Target, DNA topoisomerase IV subunit A from Flavobacterium (possibly a single domain): MLKYLVTFFLIASSIAFSQDLDCTDFRTGEFRYTDPNLSGIIVIRTEKLQIERYEETGEEVHLYIDWISECEYTLTYKKIINPSTKRLKKNMTGKEMPVKILKIEGNVMTYFTKFEGMELTGDLQKILDN

Starting nanobody: QVQLVESGGGSVQAGGSLRLSCAASGNFRSLNMVGWFRQGPGKEREGVASIYTKRGRSYYTDSVKGRFTISQDNAKNTIYLQMNSLKPEDTAMYFCAGGTFASPLILAPEEYDYWGRGTQVTVSS

Co-folded model of the target and the binder:
Amino acid sequence: MLKYLVTFFLIASSIAFSQDLDCTDFRTGEFRYTDPNLSGIIVIRTEKLQIERYEETGEEVHLYIDWISECEYTLTYKKIINPSTKRLKKNMTGKEMPVKILKIEGNVMTYFTKFEGMELTGDLQKILDN
Amino acid sequence: QVQLVESGGGSVQAGGSLRLSCAASGNFRSLNMVGWFRQGPGKEREGVASIYTKRGRSYYTDSVKGRFTISQDNAKNTIYLQMNSLKPEDTAMYFCAGGTFASPLILAPEEYDYWGRGTQVTVSS
């Protein structure tokens, strides 16, 4: 009797604490930053690439996306297409940015990244087709 | 085009304060982000403090949080960096920079288009 209850309690406790964030719907698609300062950028995510397009100029930042876990990925700078300012921008090719999804609320993901000594949090809203 | 000119640098003892100014001329209103960057001897240029100019949201590198404050005065087209509780590690050439487009990487020097010539800050122990 007592061994039975302890075994059941441990198993149930293990299952009950598995409240992992489900990031499946955010692995691909189109997104926008919710920060109004960044409203001119559309983010396009495929299985292997993230493309950030600046709508006013047509500049595109292409990054490799590599998922480390369900809700963690690394972005690696690939190239910049149609640069709006020529050789004033440094080549960022090969720079890595680890990203963790902290929270999902509806179609909005909250992310955390640490890049070049900066800790940044932000929100991406997935664009849903009607 | 935008021209940026820094001033207010100098020498100060540890624990002291300095206020840097960045006077902007030309088409300053075309900038969507501005920031302060620094470069110490033998180091890469790093972000210190930046602000989105339209909505006024500011960001700081961790080593200066609580000690430095970025602000802007739109009437004077001027960006300030108030530096308090200065440490010898803050010794660097400080640069003002402006970005034509707002970037989610607001403290990354690679995202900035216009640069001042810099002003030296030296903090002695």

In the starting model, the nanobody's CDR2 lay against the target loop from Asp35 to Leu38. CDR3 covered hydrophobic target residues, including Tyr33, Tyr54, Met97, Phe115 and Met118, and reached the polar Thr85, Lys90 and Lys95. Numbering is sequential along each chain, with no antibody scheme. All structures and binding changes came from computational prediction, and none was measured at the bench.

## Mutant 1: R57K/P104Y

R57K/P104Y was expected to hurt binding, so the starting design remained the current lead. Arg57 in CDR2 had formed a salt bridge with target Asp35, and Pro104 in CDR3 had rested against target Tyr33 and Leu38. The mutant could not be placed reliably. Lysine preserves the charge, so a bulky ring with a polar hydroxyl at 104 was perhaps the harder change to accommodate.

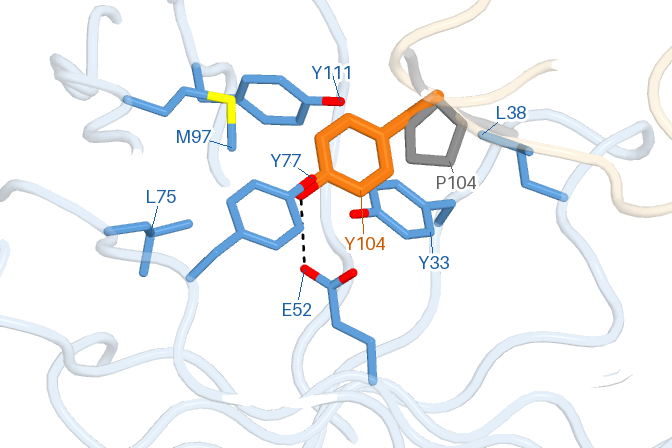
P104Y near target Tyr33, Leu38 and Met97, with the old side chain gray, the new one orange and target residues blue. Throughout, dashed lines are the polar contacts of just the one model drawn; the text goes by what most predictions agree on, which may be fewer bonds.

## Mutant 2: P109S/D113H

The CDR3 pair P109S/D113H was expected to hurt and was dropped. Asp113 had hydrogen-bonded to target Thr85, whereas histidine lay against target Lys86 and Arg87. Position 109 only grazed the target, at Glu116 before and Lys90 after, and binder Phe101 gained contact with target Glu59. Removing an acidic hydrogen-bond partner beside a basic loop may have cost something, as may losing proline's rigidity.

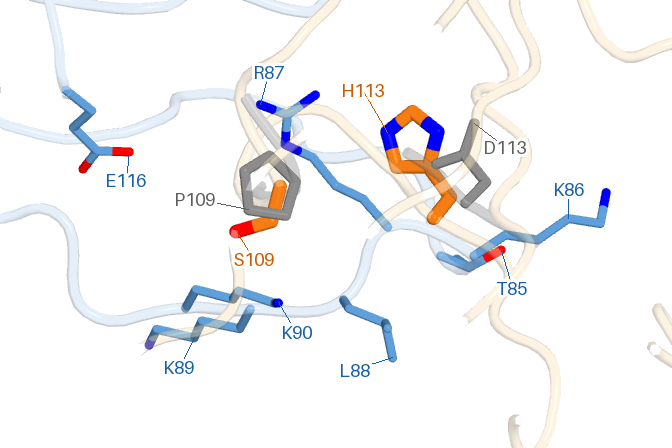
D113H and P109S with target Thr85, Lys86, Arg87, Lys90 and Glu116.

## Mutant 3: R57W/S103R

Together, R57W/S103R were expected to hurt, and neither was kept. Tryptophan could not reproduce Arg57's salt bridge to target Asp35. In CDR3, a long, charged arginine replaced a serine that had just brushed target Leu38 and Tyr54. Either could have been responsible, and there was no dependable model of the complex to inspect.

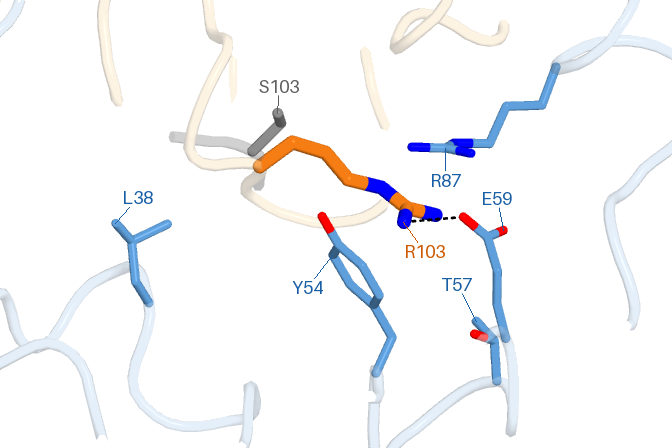
S103R with target Leu38, Tyr54, Glu59 and Arg87.

## Mutant 4: S103T

S103T was expected to make little difference. Threonine's extra methyl group turned a glancing approach to target Leu38 and Tyr54 into closer contact with Tyr54, but without evident benefit. The current lead kept its serine.

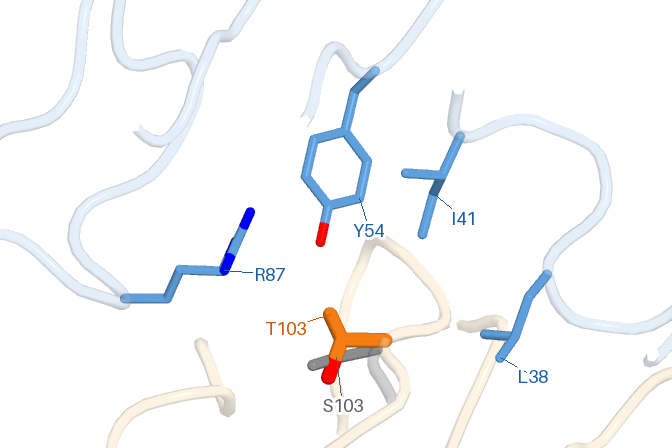
S103T with target Leu38, Ile41 and Tyr54.

## Mutant 5: R55Y/R57K/P104F

The expected effect of R55Y/R57K/P104F was about neutral, and it was not carried forward. In CDR2, Tyr55 kept arginine's contacts with target Pro36 and Asn37 and added a backbone hydrogen bond with Asn37, while Lys57 preserved the bridge to target Asp35. Phe104 still met target Tyr33 but exchanged Leu38 for Glu52 and Met97.

Elsewhere, binder Thr61 and Ala102 gained hydrogen bonds to target Gly117 and Tyr54, respectively, and binder Leu105 lost target Phe115. Gains and losses may have cancelled.

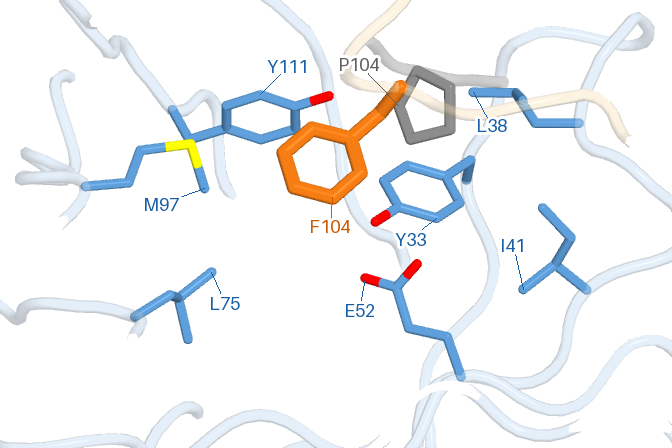
P104F with target Tyr33, Leu38, Glu52 and Met97.

## Mutant 6: Y52M/E110K/D113E

Y52M/E110K/D113E was expected to hurt badly and was discarded. In CDR2, Tyr52 had leaned on target Asn37 and Leu38. In CDR3, Glu110 had touched target Lys90 and Met92 and paired with Lys95, while Asp113 had bonded to target Thr85. No reliable arrangement emerged for the mutant. Reversing a charge beside two target lysines was a plausible cause, though the other changes could have contributed.

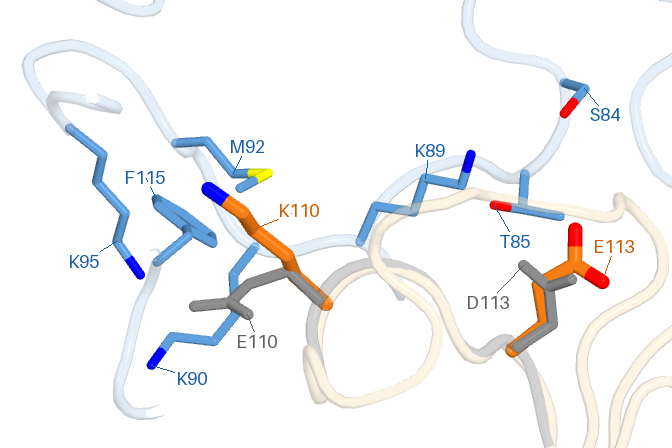
E110K and D113E, overlaid on the earlier design's pose, with target Thr85, Lys90, Met92 and Lys95.

## Mutant 7: L107P

On its own, L107P was expected to hurt severely, so leucine stayed. This CDR3 side chain had sat against target Met118, and with proline the nanobody's placement became uncertain. Proline has less reach, lacks a backbone NH and restricts the chain, so it may have both removed a hydrophobic contact and distorted the loop.

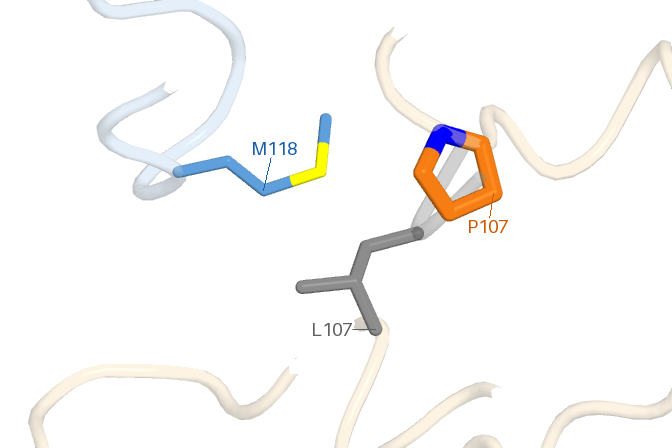
L107P, overlaid on the earlier design's pose, with target Met118.

## Mutant 8: A108I

A108I was expected to help, and this mutant became the current lead. The CDR3 alanine had scarcely reached target Phe115 and Met118, whereas isoleucine settled against both and against Glu116. The larger, branched side chain probably covered hydrophobic surface that alanine had left unused.

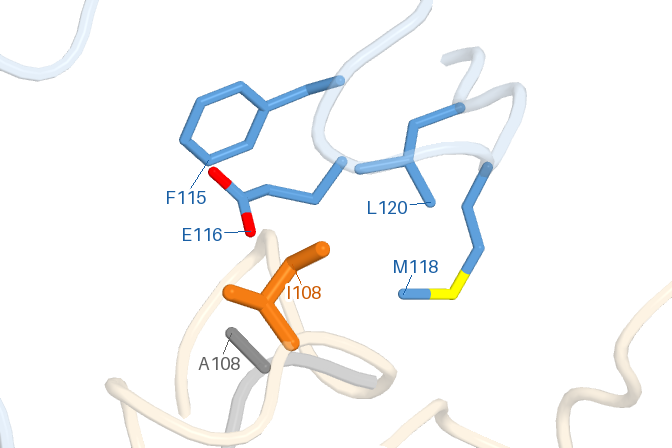
A108I with target Phe115, Glu116 and Met118.

## Mutant 9: T100N/A102K

Added to the new lead, T100N/A102K was expected to hurt greatly and was rejected. Both CDR3 residues had made only light contact, Thr100 with target Thr85 and Ala102 with target Asn37, Leu38, Ile41 and Tyr54. The mutant gave no trustworthy pose. A long, charged lysine may have fitted poorly in the largely nonpolar space around 102, although its effect was not isolated.

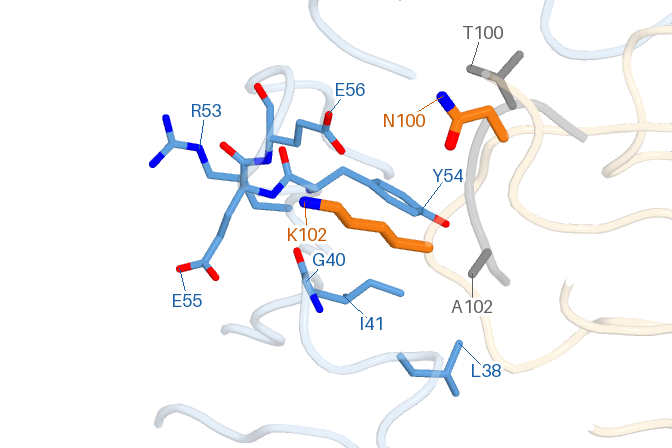
A102K and T100N, overlaid on the earlier design's pose, with target Leu38, Ile41 and Tyr54.

## Mutant 10: T100F

T100F was expected neither to help nor to hurt, leaving the current lead unchanged. Like threonine, phenylalanine merely skimmed target Thr85. The ring apparently found no additional surface to cover.

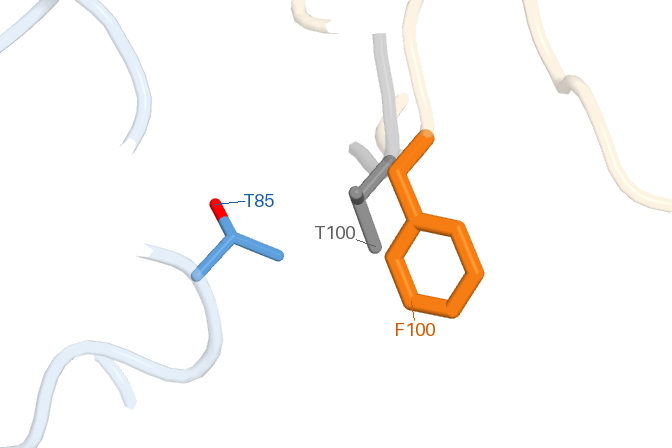
T100F with target Thr85.

## Mutant 11: F101W/I108H/D113Y

The CDR3 combination F101W/I108H/D113Y was expected to hurt substantially and was set aside. In the current lead, Phe101 had contacted target Tyr54, Thr57 and Glu59, Ile108 had covered target Phe115, Glu116 and Met118, and Asp113 had lain against target Lys86. The new contacts could not be established. Extra bulk at 101, polarity at 108 and lost charge at 113 were all possible causes.

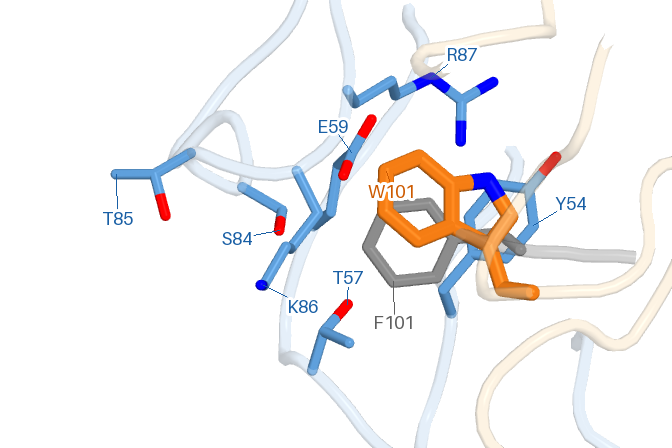
F101W with target Tyr54, Thr57, Glu59 and Thr85.

## Mutant 12: R55H/E111K

R55H/E111K was expected to help, and both changes joined Ile108 in the current lead. His55 retained the contacts with target Pro36 and Asn37 and gained a backbone hydrogen bond with Asn37. In CDR3, Glu111 had formed a salt bridge with target Arg87, while lysine rested on target Met92 instead. The new bond or contact may have outweighed the lost bridge, but neither change could be credited alone.

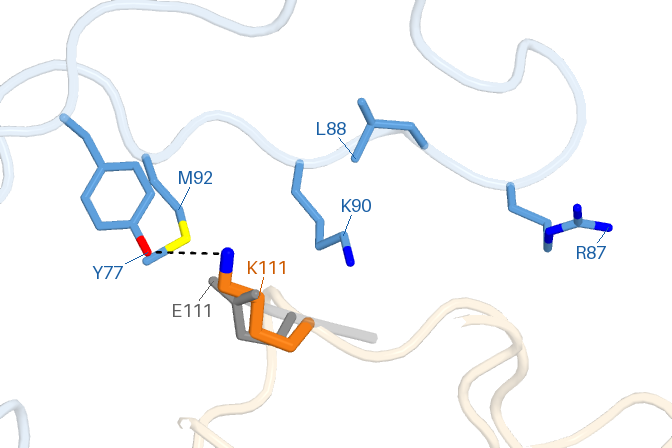
E111K with target Arg87, Lys90 and Met92.

## Mutant 13: H55Y/F101L/K111E

Taken together, H55Y/F101L/K111E were expected to help, making this the current lead. Tyr55 made the same contacts as histidine. Phe101 had touched target Tyr54 and Thr57, and leucine kept Tyr54 while trading Thr57 for Glu59 and Thr85. Returning to Glu111 gave up target Met92 and restored the bridge to Arg87, while binder Glu110 lost contact with target Lys90. A better fit at 101 and the recovered charge pair may both have contributed.

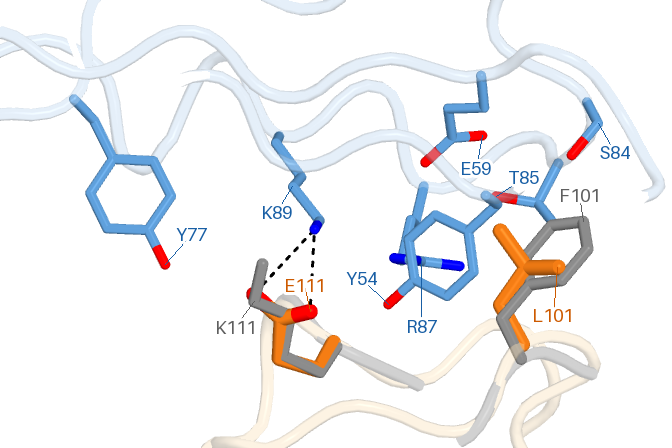
F101L and K111E with target Tyr54, Glu59, Thr85 and Arg87.

## Mutant 14: Y55F

No appreciable change was expected from Y55F, and tyrosine was retained. Phenylalanine lay against target Pro36 and Asn37 with the same backbone hydrogen bond, suggesting that the tyrosine hydroxyl added little.

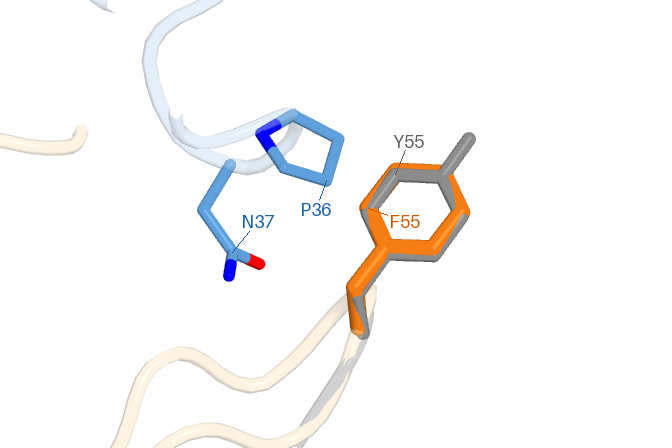
Y55F with target Pro36 and Asn37.

## Mutant 15: R57A/L101W

R57A/L101W was expected to hurt sharply, so the current lead stood. Ala57 lost the salt bridge to target Asp35 and only brushed Asn37. Trp101 kept target Thr85 but moved from Tyr54 and Glu59 to Glu56 and Thr57. Binder Glu110 regained target Lys90, but Ala102 lost its backbone hydrogen bond to target Tyr54, and Asp113 lost its hold on target Thr85. The large ring may have displaced CDR3, compounding the missing charge pair.

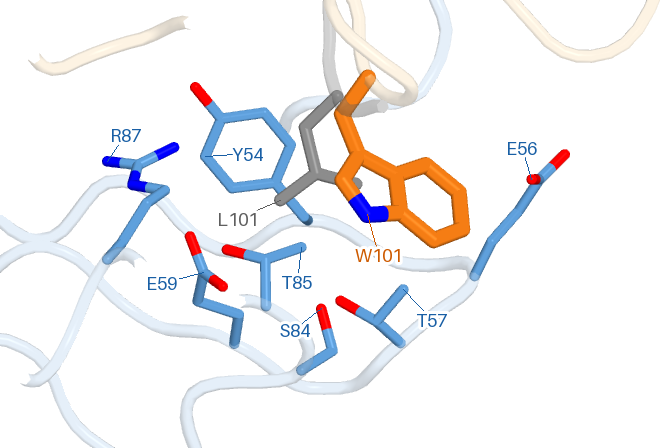
L101W with target Tyr54, Glu56, Thr57 and Thr85.

## Mutant 16: A102V/Y112H

In CDR3, A102V/Y112H was expected to hurt and was not adopted. Val102 kept the backbone hydrogen bond to target Tyr54 and added contact with Leu38. Position 112 hardly touched target Arg87 with either side chain. These contacts did not explain the decline.

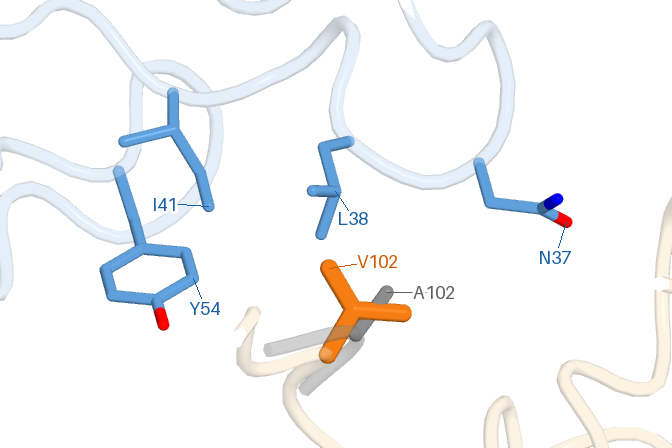
A102V with target Asn37, Leu38, Ile41 and Tyr54.

## The resulting design

Mutant 13 was the best overall. It differed from the start by R55Y/F101L/A108I, a combination expected to help binding greatly, and its interface was modelled with confidence.

Final nanobody: QVQLVESGGGSVQAGGSLRLSCAASGNFRSLNMVGWFRQGPGKEREGVASIYTKYGRSYYTDSVKGRFTISQDNAKNTIYLQMNSLKPEDTAMYFCAGGTLASPLILIPEEYDYWGRGTQVTVSS

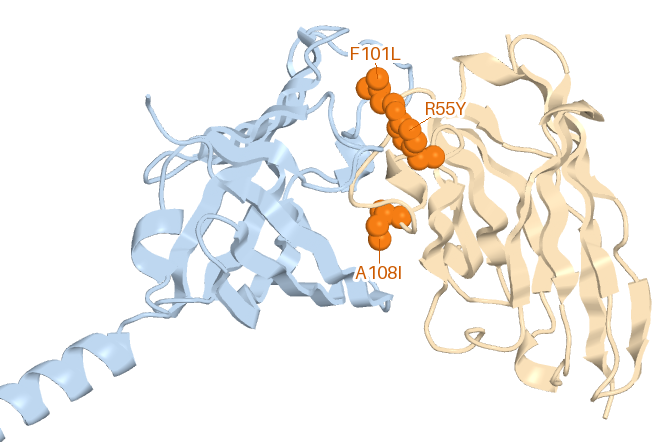
The whole final complex, with the target pale blue, the nanobody pale orange and side chains that differ from the start as orange spheres.

## What the predictions favored

The predictions favored a hydrophobic CDR3 core, with Pro104 on target Tyr33 and Leu38, Leu105 on target Met97, Leu107 on target Met118, and Ile108 on target Met92, Phe115 and Met118. Enlarging 108 to isoleucine was the only change expected to help when made alone. Beside target Tyr54, the preferred design had a medium-sized leucine at 101 and a small alanine at 102.

Complementary polar groups surrounded this core. Binder Glu110 and Glu111 paired with target Lys95 and Arg87, although an improved mutant also carried lysine at 111, and binder Asp113 hydrogen-bonded to target Thr85. In CDR2, the models favored a positive side chain at 57 facing target Asp35, which also took a hydrogen bond from binder Tyr59. Rings at binder positions 52 and 55 covered target Pro36 to Leu38, with tyrosine and phenylalanine about equal at 55.

The clearest thing to avoid was proline at 107. Tryptophan at 101, larger residues at 102, histidine at 108, lysine at 110, replacement of Asp113 and loss of the charge at 57 appeared only in disfavored mutants, though always alongside other changes. Added bulk from T100F or S103T brought no predicted gain.